# Fitting a nanobody to an AraC family regulator

The surface this nanobody covers is built around a short helix, with a strand on one side and a loop on the other. It offers small hydrophobic patches among charged side chains, and it belongs to an AraC family transcriptional regulator from Candidatus Methanomassiliicoccus intestinalis. Every structure and binding outcome here is computed, and none has been measured.

Target sequence: MKELTDDEKYNAIVNRNKKYDGVFWFCAKASECYCMPSCKARTPMRQNIRYFDTQVEAQAAGYRPCKRCRPDKFISNPDKKWY

Starting nanobody: QVQLVESGGGLVQAGGSLRLSCAVSGRIRYILGNGWFRQAPGKEREFVAGISVSGGPLYVADSAKGRFTISRDNAKNSVYLQMDSLKPEDTALYYCAAFISTKGSLLRRDNGKLYWGQGTQVTVSS

Predicted starting complex, target first:
Amino acid sequence: MKELTDDEKYNAIVNRNKKYDGVFWFCAKASECYCMPSCKARTPMRQNIRYFDTQVEAQAAGYRPCKRCRPDKFISNPDKKWY
Amino acid sequence: QVQLVESGGGLVQAGGSLRLSCAVSGRIRYILGNGWFRQAPGKEREFVAGISVSGGPLYVADSAKGRFTISRDNAKNSVYLQMDSLKPEDTALYYCAAFISTKGSLLRRDNGKLYWGQGTQVTVSS
Repeated sequence: MKELTDDEKYNAIVNRNKKYDGVFWFCAKASECYCMPSCKARTPMRQNIRYFDTQVEAQAAGYRPCKRCRPDKFISNPDKKWY
Repeated sequence: QVQLVESGGGLVQAGGSLRLSCAVSGRIRYILGNGWFRQAPGKEREFVAGISVSGGPLYVADSAKGRFTISRDNAKNSVYLQMDSLKPEDTALYYCAAFISTKGSLLRRDNGKLYWGQGTQVTVSS
């Protein structure tokens, strides 16, 4: 299976690409929340981004779901195979 | 090799309290955060509470808000879940999780790896 590179993840965030919602999650260094790539919030500096491959990882790290992009309410396309 | 061992589960009557503990041991580079999850028979595993290594951000699921408290002891590499006002619906196998840096530092560019314990059973009788 082909995994996304850090460059691909960063570009998805910069472009707010909805294609990657439910594929990975991220947070900023000083953030209290985690987001999906399409989030309208300001893009963090690349060096301050932490990526999560699953929502469970973000939750286990203590981050709450972002109020703007609501990753906790996102319904993944069931035809996507991403585990 | 990292190991997580949960303890503190058991049988308790509704309205009672339990405190779960999770000890993290082995080749620990740096813990980024810890979480508690639970799974009842025939149901999917669900998030209960999480806490960052900094102790600043923490999050408790709506079903447990006001009743459960998550905390950490950094000196012991341990995380705790204080469960008060327990209900029969809280009956489940409770799992501890740790999100640990793959590079042994707090570098935000580095993805961590998620580790799980074997679970501790909590049974709440009416």

Numbering runs sequentially along each chain and follows no antibody scheme. In the starting model, the binder's framework residues Phe37, Phe47 and Trp116 lie against the target helix around Val56, Gln59 and Ala60. Among the binding loops, CDR1 reaches the target's Arg50 and Ala60, CDR2 its Arg64 and Pro65, and CDR3 its Phe52 and Glu57. Each round makes substitutions in the template, meaning the best design so far.

## Round 1: Position 58

With leucine 58 changed to serine in CDR2, the modelled complex appears more stable than the starting one. The leucine only grazes the target's Gly62, and the serine only grazes its Arg64, so contacts do not explain the gain. Possibly a small polar residue suits a spot where leucine buries little of itself. Ser58 enters the template.

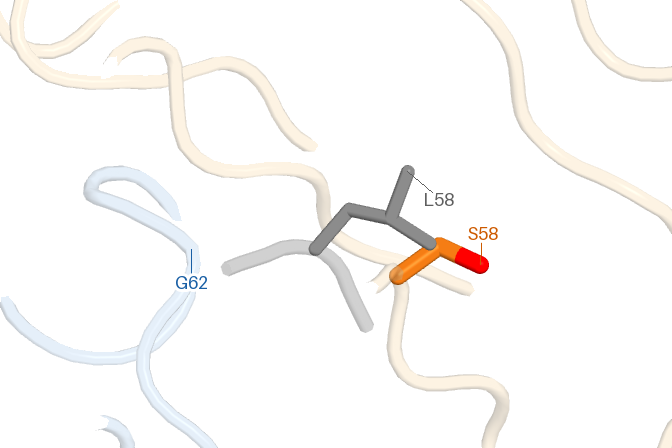
Leucine 58 to serine near the target's Gly62, with the old side chain gray, the new one orange and target residues blue. Here and below, any dashes link polar atoms that lie close in one sampled model; the text follows the consensus of the predictions, so the two can differ.

## Round 2: Position 99

For the binder carrying phenylalanine 99 to leucine in CDR3, predicted association is on par with the template. The ring rests against the target's Phe52, Glu57, Ala60 and Ala61, while leucine keeps only Glu57. The ring's wider reach seems to add little. The template keeps Phe99.

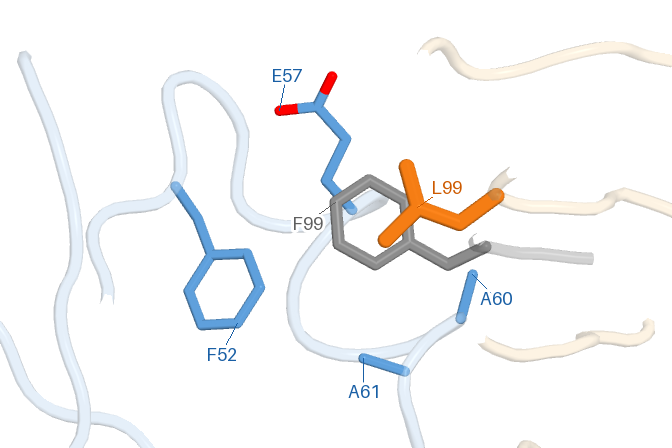
Phenylalanine 99 to leucine, with the target's Phe52, Glu57, Ala60 and Ala61.

## Round 3: Position 34

Introduced into CDR1, asparagine 34 to valine is a neutral change for predicted binding. Both residues hydrogen-bond to the target's Ala60 backbone to backbone, a link that needs no particular side chain. Elsewhere, the binder's Ser52 gains a backbone bond to the target's Ala61, and its Pro57 meets Gly62 and Tyr63, without net benefit. Asn34 stays.

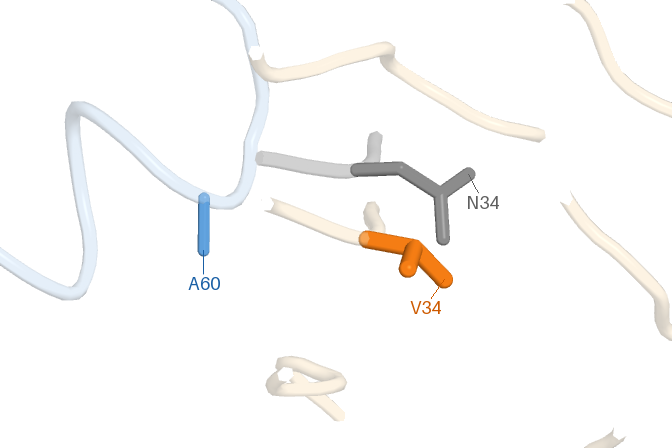
Asparagine 34 to valine beside the target's Ala60.

## Round 4: Positions 51, 59 and 114

This variant combines isoleucine 51 to phenylalanine and tyrosine 59 to phenylalanine in CDR2 with leucine 114 to phenylalanine in CDR3. Its affinity is estimated to be far lower than the template's.

In the template, Ile51 skims the target's Ala61 and Gly62, Tyr59 lies on its Arg64 and Pro65, and Leu114 covers its Val56 and Glu57. The variant cannot be placed reliably, so there are no new contacts to read. A ring at 51 might crowd the end of the helix, but no single substitution can be blamed. The set is dropped.

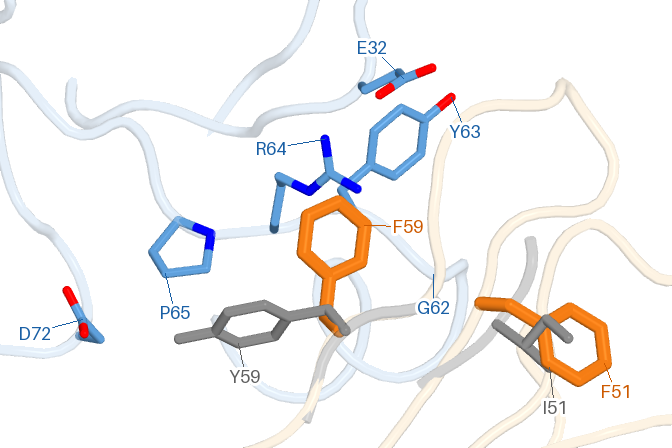
Tyrosine 59 and isoleucine 51 to phenylalanine, overlaid on the template's pose near the target's Glu32 and Gly62 to Pro65.

## Round 5: Positions 57 and 111

Proline 57 to arginine in CDR2, together with asparagine 111 to lysine in CDR3, gives better predicted binding.

Pro57 touches the target's Glu32 and Arg64. Arginine stretches along Glu32, Gly62 and Tyr63, hydrogen-bonding to Tyr63 and to the backbone of Ala61. At 111, a faint touch on the target's Tyr51 gives way to salt bridges with its Glu3 and Asp53. Longer reach and complementary charge are both plausible contributors, and this round cannot separate them. Both substitutions join the template.

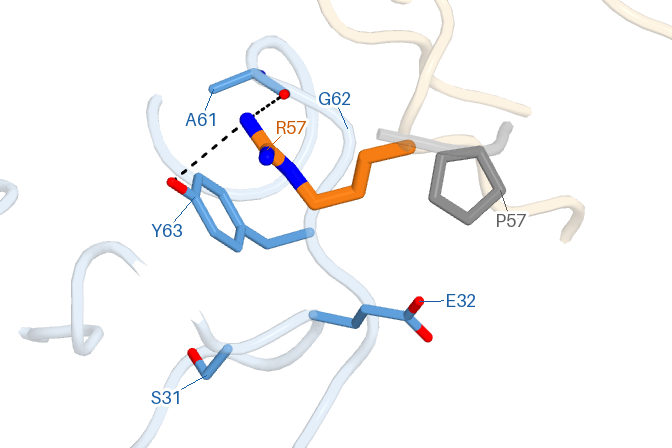
Proline 57 to arginine, with the old binder overlaid on the new pose beside the target's Glu32, Ala61, Gly62 and Tyr63.

## Round 6: Positions 32, 59 and 114

Carrying leucine 32 to asparagine in CDR1, tyrosine 59 to arginine and leucine 114 to tyrosine, the complex is predicted to be much less stable than the template's.

Leu32 has only glancing contact with the target's Arg50 and Ala61, while Tyr59 and Leu114 sit on Arg64 and Pro65, and on Val56 and Glu57, respectively. No trustworthy arrangement emerges for the variant. Arginine at 59 would bring positive charge toward the target's Arg64, a possible but untested cause. Nothing carries forward.

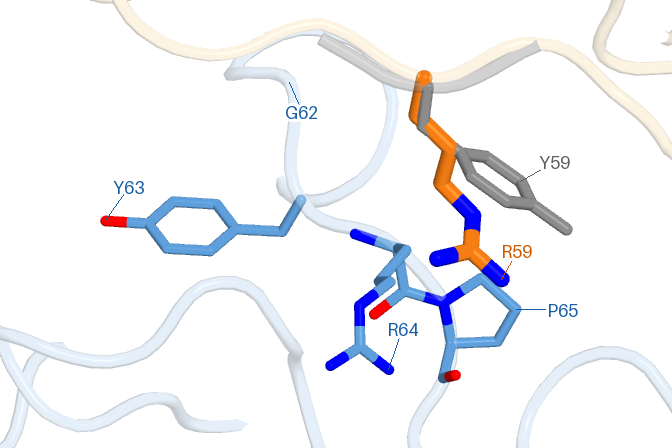
Tyrosine 59 to arginine, overlaid on the template's pose near the target's Gly62, Tyr63, Arg64 and Pro65.

## Round 7: Positions 33 and 57

With glycine 33 to tryptophan in CDR1 and arginine 57 to isoleucine, association is computed to be disfavored relative to the template.

Gly33 just brushes the target's Ala60 and Ala61. Tryptophan spreads over Val56, Gln59 and Ala60 and hydrogen-bonds to Gln59. Ile57 contacts the target's Gly62 and Arg64 but lacks the arginine's hydrogen bonds.

The binder also settles differently. Its Phe37 and Phe47 reach the target's Trp82, and its Tyr59 bonds to Arg70. However, Phe37 leaves Val56, Tyr59 leaves Arg64, and the backbone bond from Asn34 to Ala60 breaks. The new contacts apparently cost more than they return, and the pair is discarded.

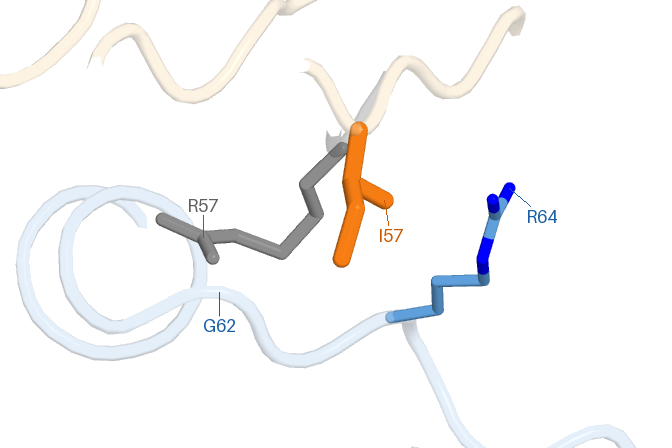
Arginine 57 to isoleucine, with the old binder overlaid on the new pose by the target's Gly62 and Arg64.

## Round 8: Position 109

Arginine 109 to serine in CDR3 is predicted to be neutral for binding. The arginine hardly reaches the target's Asp6, whereas serine hydrogen-bonds to it. Such a bond may do little more than replace one to water. The template retains Arg109.

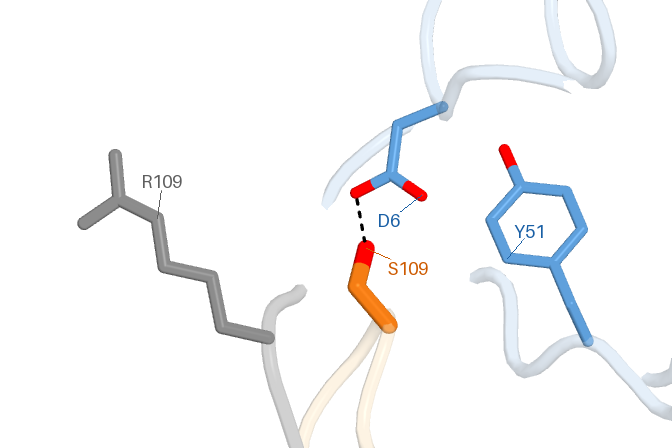
Arginine 109 to serine, with the old binder overlaid on the new pose near the target's Asp6 and Tyr51.

## Round 9: Position 34

The asparagine 34 to threonine variant has an estimated affinity close to the template's. The backbone bond to the target's Ala60 persists, and the binder's Arg108 picks up contact with the target's Arg46. Asparagine, valine and threonine all serve here, suggesting that the main chain does the work. The template is unchanged.

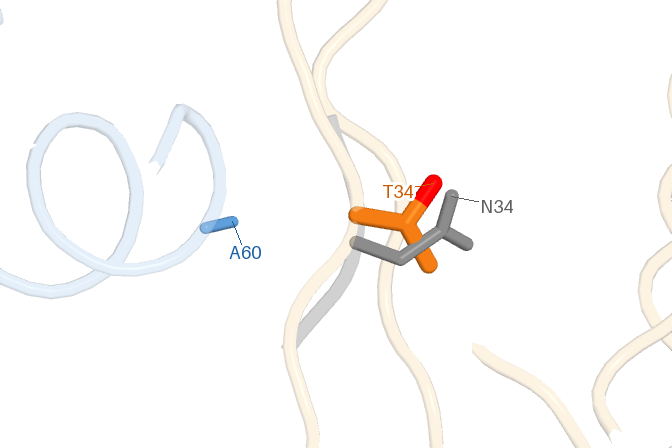
Asparagine 34 to threonine next to the target's Ala60.

## Round 10: Position 33

The glycine 33 to tyrosine variant shows far poorer predicted binding, and its position on the target is uncertain. Glycine lies just off the target's Ala60 and Ala61, next door to the binder's backbone link at 34. A ring probably cannot fit without pushing CDR1 away from the helix, which agrees with the bond lost in round 7. Gly33 remains.

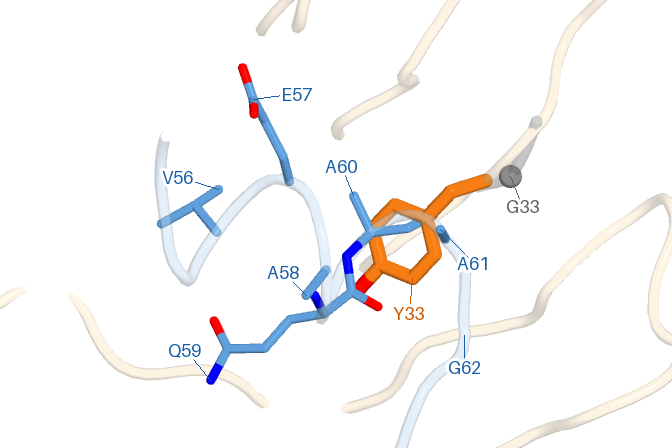
Glycine 33 to tyrosine, overlaid on the template's pose against target residues Val56 to Gly62.

## Round 11: Positions 32, 59 and 108

Carrying leucine 32 to methionine, tyrosine 59 to histidine and, in CDR3, arginine 108 to valine, the modelled complex appears as stable as the template's.

Met32 firms up leucine's slight contact with the target's Arg50, and Val108 does the same for arginine's with Asp6. His59 lies on the target's Arg64 and Pro65 as tyrosine does, so a smaller ring seems acceptable in this combination. None of the three is adopted.

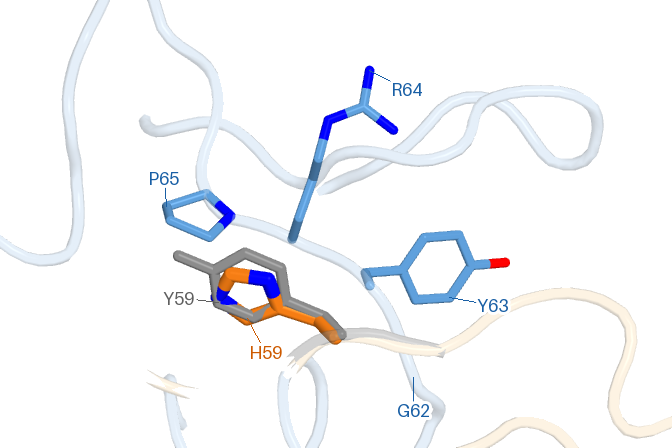
Tyrosine 59 to histidine, with the target's Gly62, Tyr63, Arg64 and Pro65.

## Round 12: Positions 32 and 107

For the binder with leucine 32 to tryptophan and, in CDR3, leucine 107 to aspartate, predicted association matches the template's.

Trp32 trades light touches on the target's Arg50 and Ala61 for contact with Phe52. Leu107 skirts the target's Gln47, Ile49 and Arg50, and aspartate only grazes Arg50 despite its opposite charge. The binder's Leu106 gains a backbone hydrogen bond to Arg50, and its Arg108 a salt bridge to Asp6. These additions bring no net advantage, and the template stands.

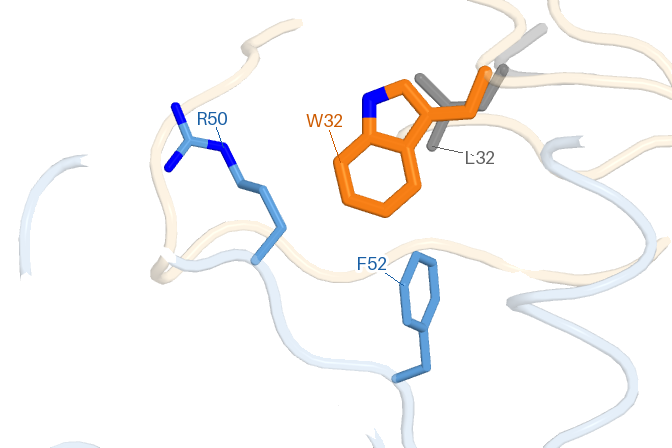
Leucine 32 to tryptophan near the target's Arg50 and Phe52.

## Round 13: Positions 30, 99 and 114

Introduced together, tyrosine 30 to glycine in CDR1, phenylalanine 99 to leucine and leucine 114 to phenylalanine are a predicted improvement for binding.

Neither residue at 30 holds lasting contact with the target. Leu99 gives up the target's Phe52 and keeps Glu57. Phe114 retains the leucine's contacts with Val56 and Glu57 and adds Ala60 and Trp82.

The binder repositions, bringing its framework Phe37 and Arg45 against the target's Trp82 and giving its Ile51 a backbone bond to Ala60. Meanwhile Lys111 loses its salt bridge to the target's Asp53, and Trp116 leaves Val56.

Leu99 alone was neutral in round 2, and Phe114 was part of the unfavorable set in round 4, so context seems to matter. A smaller residue at 99 may leave room for the ring at 114, though Gly30 could also contribute. All three enter the template.

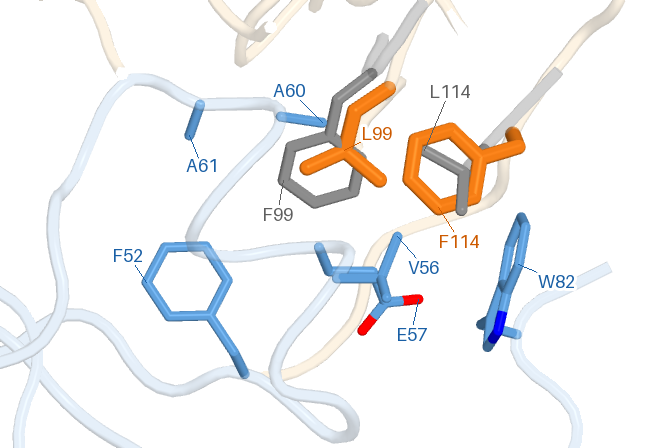
Leucine 114 to phenylalanine and phenylalanine 99 to leucine, with the target's Phe52, Val56, Glu57, Ala60, Ala61 and Trp82.

## Round 14: Position 112

Changing glycine 112 to leucine in CDR3 gives an estimated affinity higher than the template's. Glycine scarcely meets the target's Glu57, while leucine nestles against both Glu57 and Phe52, the ring that position 99 released.

Nearby, the binder's Leu107 gains contact with the target's Thr5 and a backbone bond to Asp6, and its Arg108 meets Glu3. Filling a gap while seating the loop more closely is a likely explanation. Leu112 is kept.

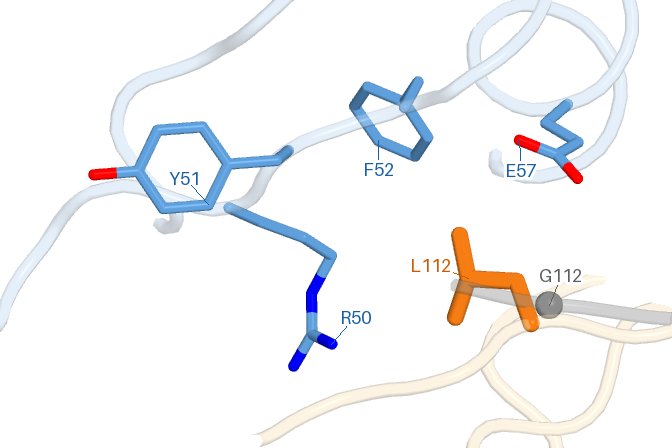
Glycine 112 to leucine, with the target's Arg50, Tyr51, Phe52 and Glu57.

## Round 15: Positions 59 and 112

The variant with tyrosine 59 to threonine and leucine 112 to glutamine shows essentially unchanged predicted binding.

Thr59 keeps the target's Gln59, Tyr63 and Arg64, exchanging Pro65 for Gly62. Gln112 keeps Glu57 and swaps Phe52 for a hydrogen bond to the backbone of Tyr51, so a polar side chain may also fill this gap.

Elsewhere, the binder's Arg45 gains a backbone hydrogen bond with the target's Tyr83, and its Asp110 meets Arg50. Its Leu107 leaves Thr5, and its Asp62 approaches the like-charged Asp72. Gains and losses may cancel, and the template stays.

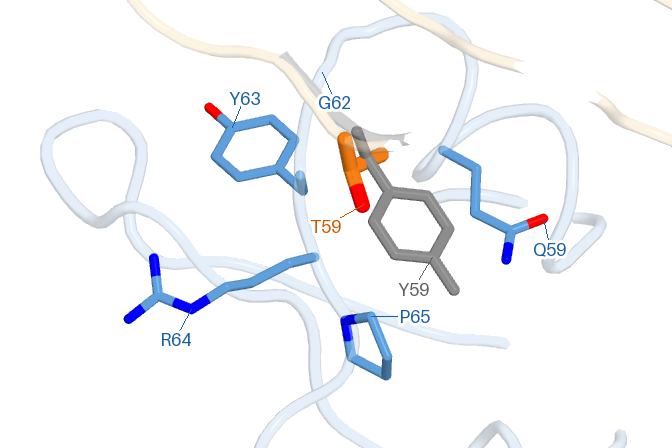
Tyrosine 59 to threonine beside the target's Gln59 and Gly62 to Pro65.

## Round 16: Position 57

Carrying arginine 57 to methionine, the complex is predicted to be as stable as the template's. Methionine follows the same path along the target's Glu32, Gly62 and Tyr63, without the hydrogen bond to Tyr63. The binder's Phe47 gains contact with Ala60, and its Tyr59 loses Tyr63. The tie suggests that length and shape matter more here than charge. Arg57 is retained.

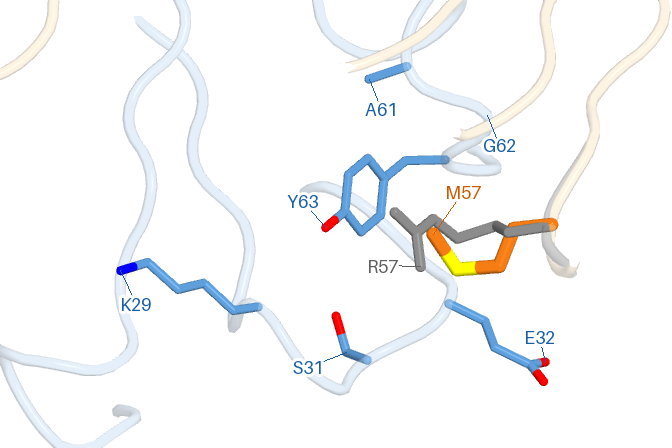
Arginine 57 to methionine, with the target's Glu32, Gly62, Tyr63 and nearby residues.

## Round 17: Position 33

With glycine 33 changed to leucine, predicted association is strongly disfavored relative to the template. Glycine's close approach to the target's Ala60 and Ala61 gives way to no dependable binding arrangement. Leucine fares like tyrosine, so the likely trouble is bulk, aromatic or otherwise. Gly33 stays.

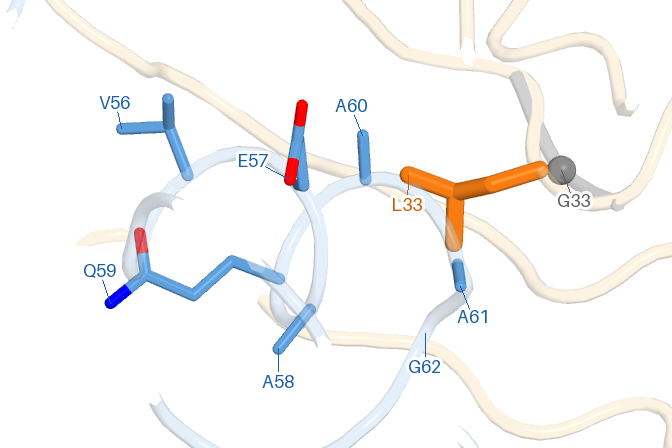
Glycine 33 to leucine, overlaid on the template's pose against target residues Val56 to Gly62.

## What this target wants

The best design is the template from round 14, which carries Gly30, Arg57, Ser58, Leu99, Lys111, Leu112 and Phe114. It is predicted to bind far better than the starting nanobody, and its interface is modelled with confidence.

Final nanobody: QVQLVESGGGLVQAGGSLRLSCAVSGRIRGILGNGWFRQAPGKEREFVAGISVSGGRSYVADSAKGRFTISRDNAKNSVYLQMDSLKPEDTALYYCAALISTKGSLLRRDKLKFYWGQGTQVTVSS

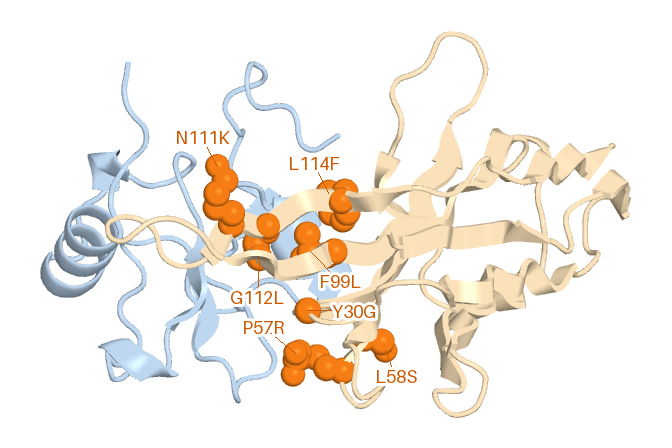
The final complex, with the target pale blue, the binder pale orange and the side chains that differ from the start as orange spheres.

The predictions favor a hydrophobic center over the target's helix and C-terminal tail. The binder's Phe114 and Phe37 cover Val56 and Trp82, its Arg45 and Trp116 meet Trp82 and Tyr83, and its Phe47 rests on Gln59. Leucine suffices at binder position 99. Position 112 prefers a side chain that reaches the target's Glu57 and the neighboring strand, with leucine the choice that helps on its own.

In CDR2, they favor a long, flexible residue such as arginine or methionine at 57, and serine over leucine at 58. Tyrosine at 59 lies along the target's Arg64 loop, with histidine and threonine tolerated in the combinations tried. At the edge, binder residues 107 to 110 hold the target's N-terminal stretch and Arg50 through backbone bonds and salt bridges, though the substitutions tried there bring no predicted gain.

In CDR1, the predictions favor glycine at 33 and an intact backbone bond from 34 to the target's Ala60, while the side chains at 32 and 34 have some latitude. The clearest thing to avoid is bulk at 33. Phenylalanine at 51 or 59, asparagine at 32, isoleucine at 57, arginine at 59 and tyrosine at 114 also call for caution, though each appears only in an unfavorable combination and cannot be judged alone.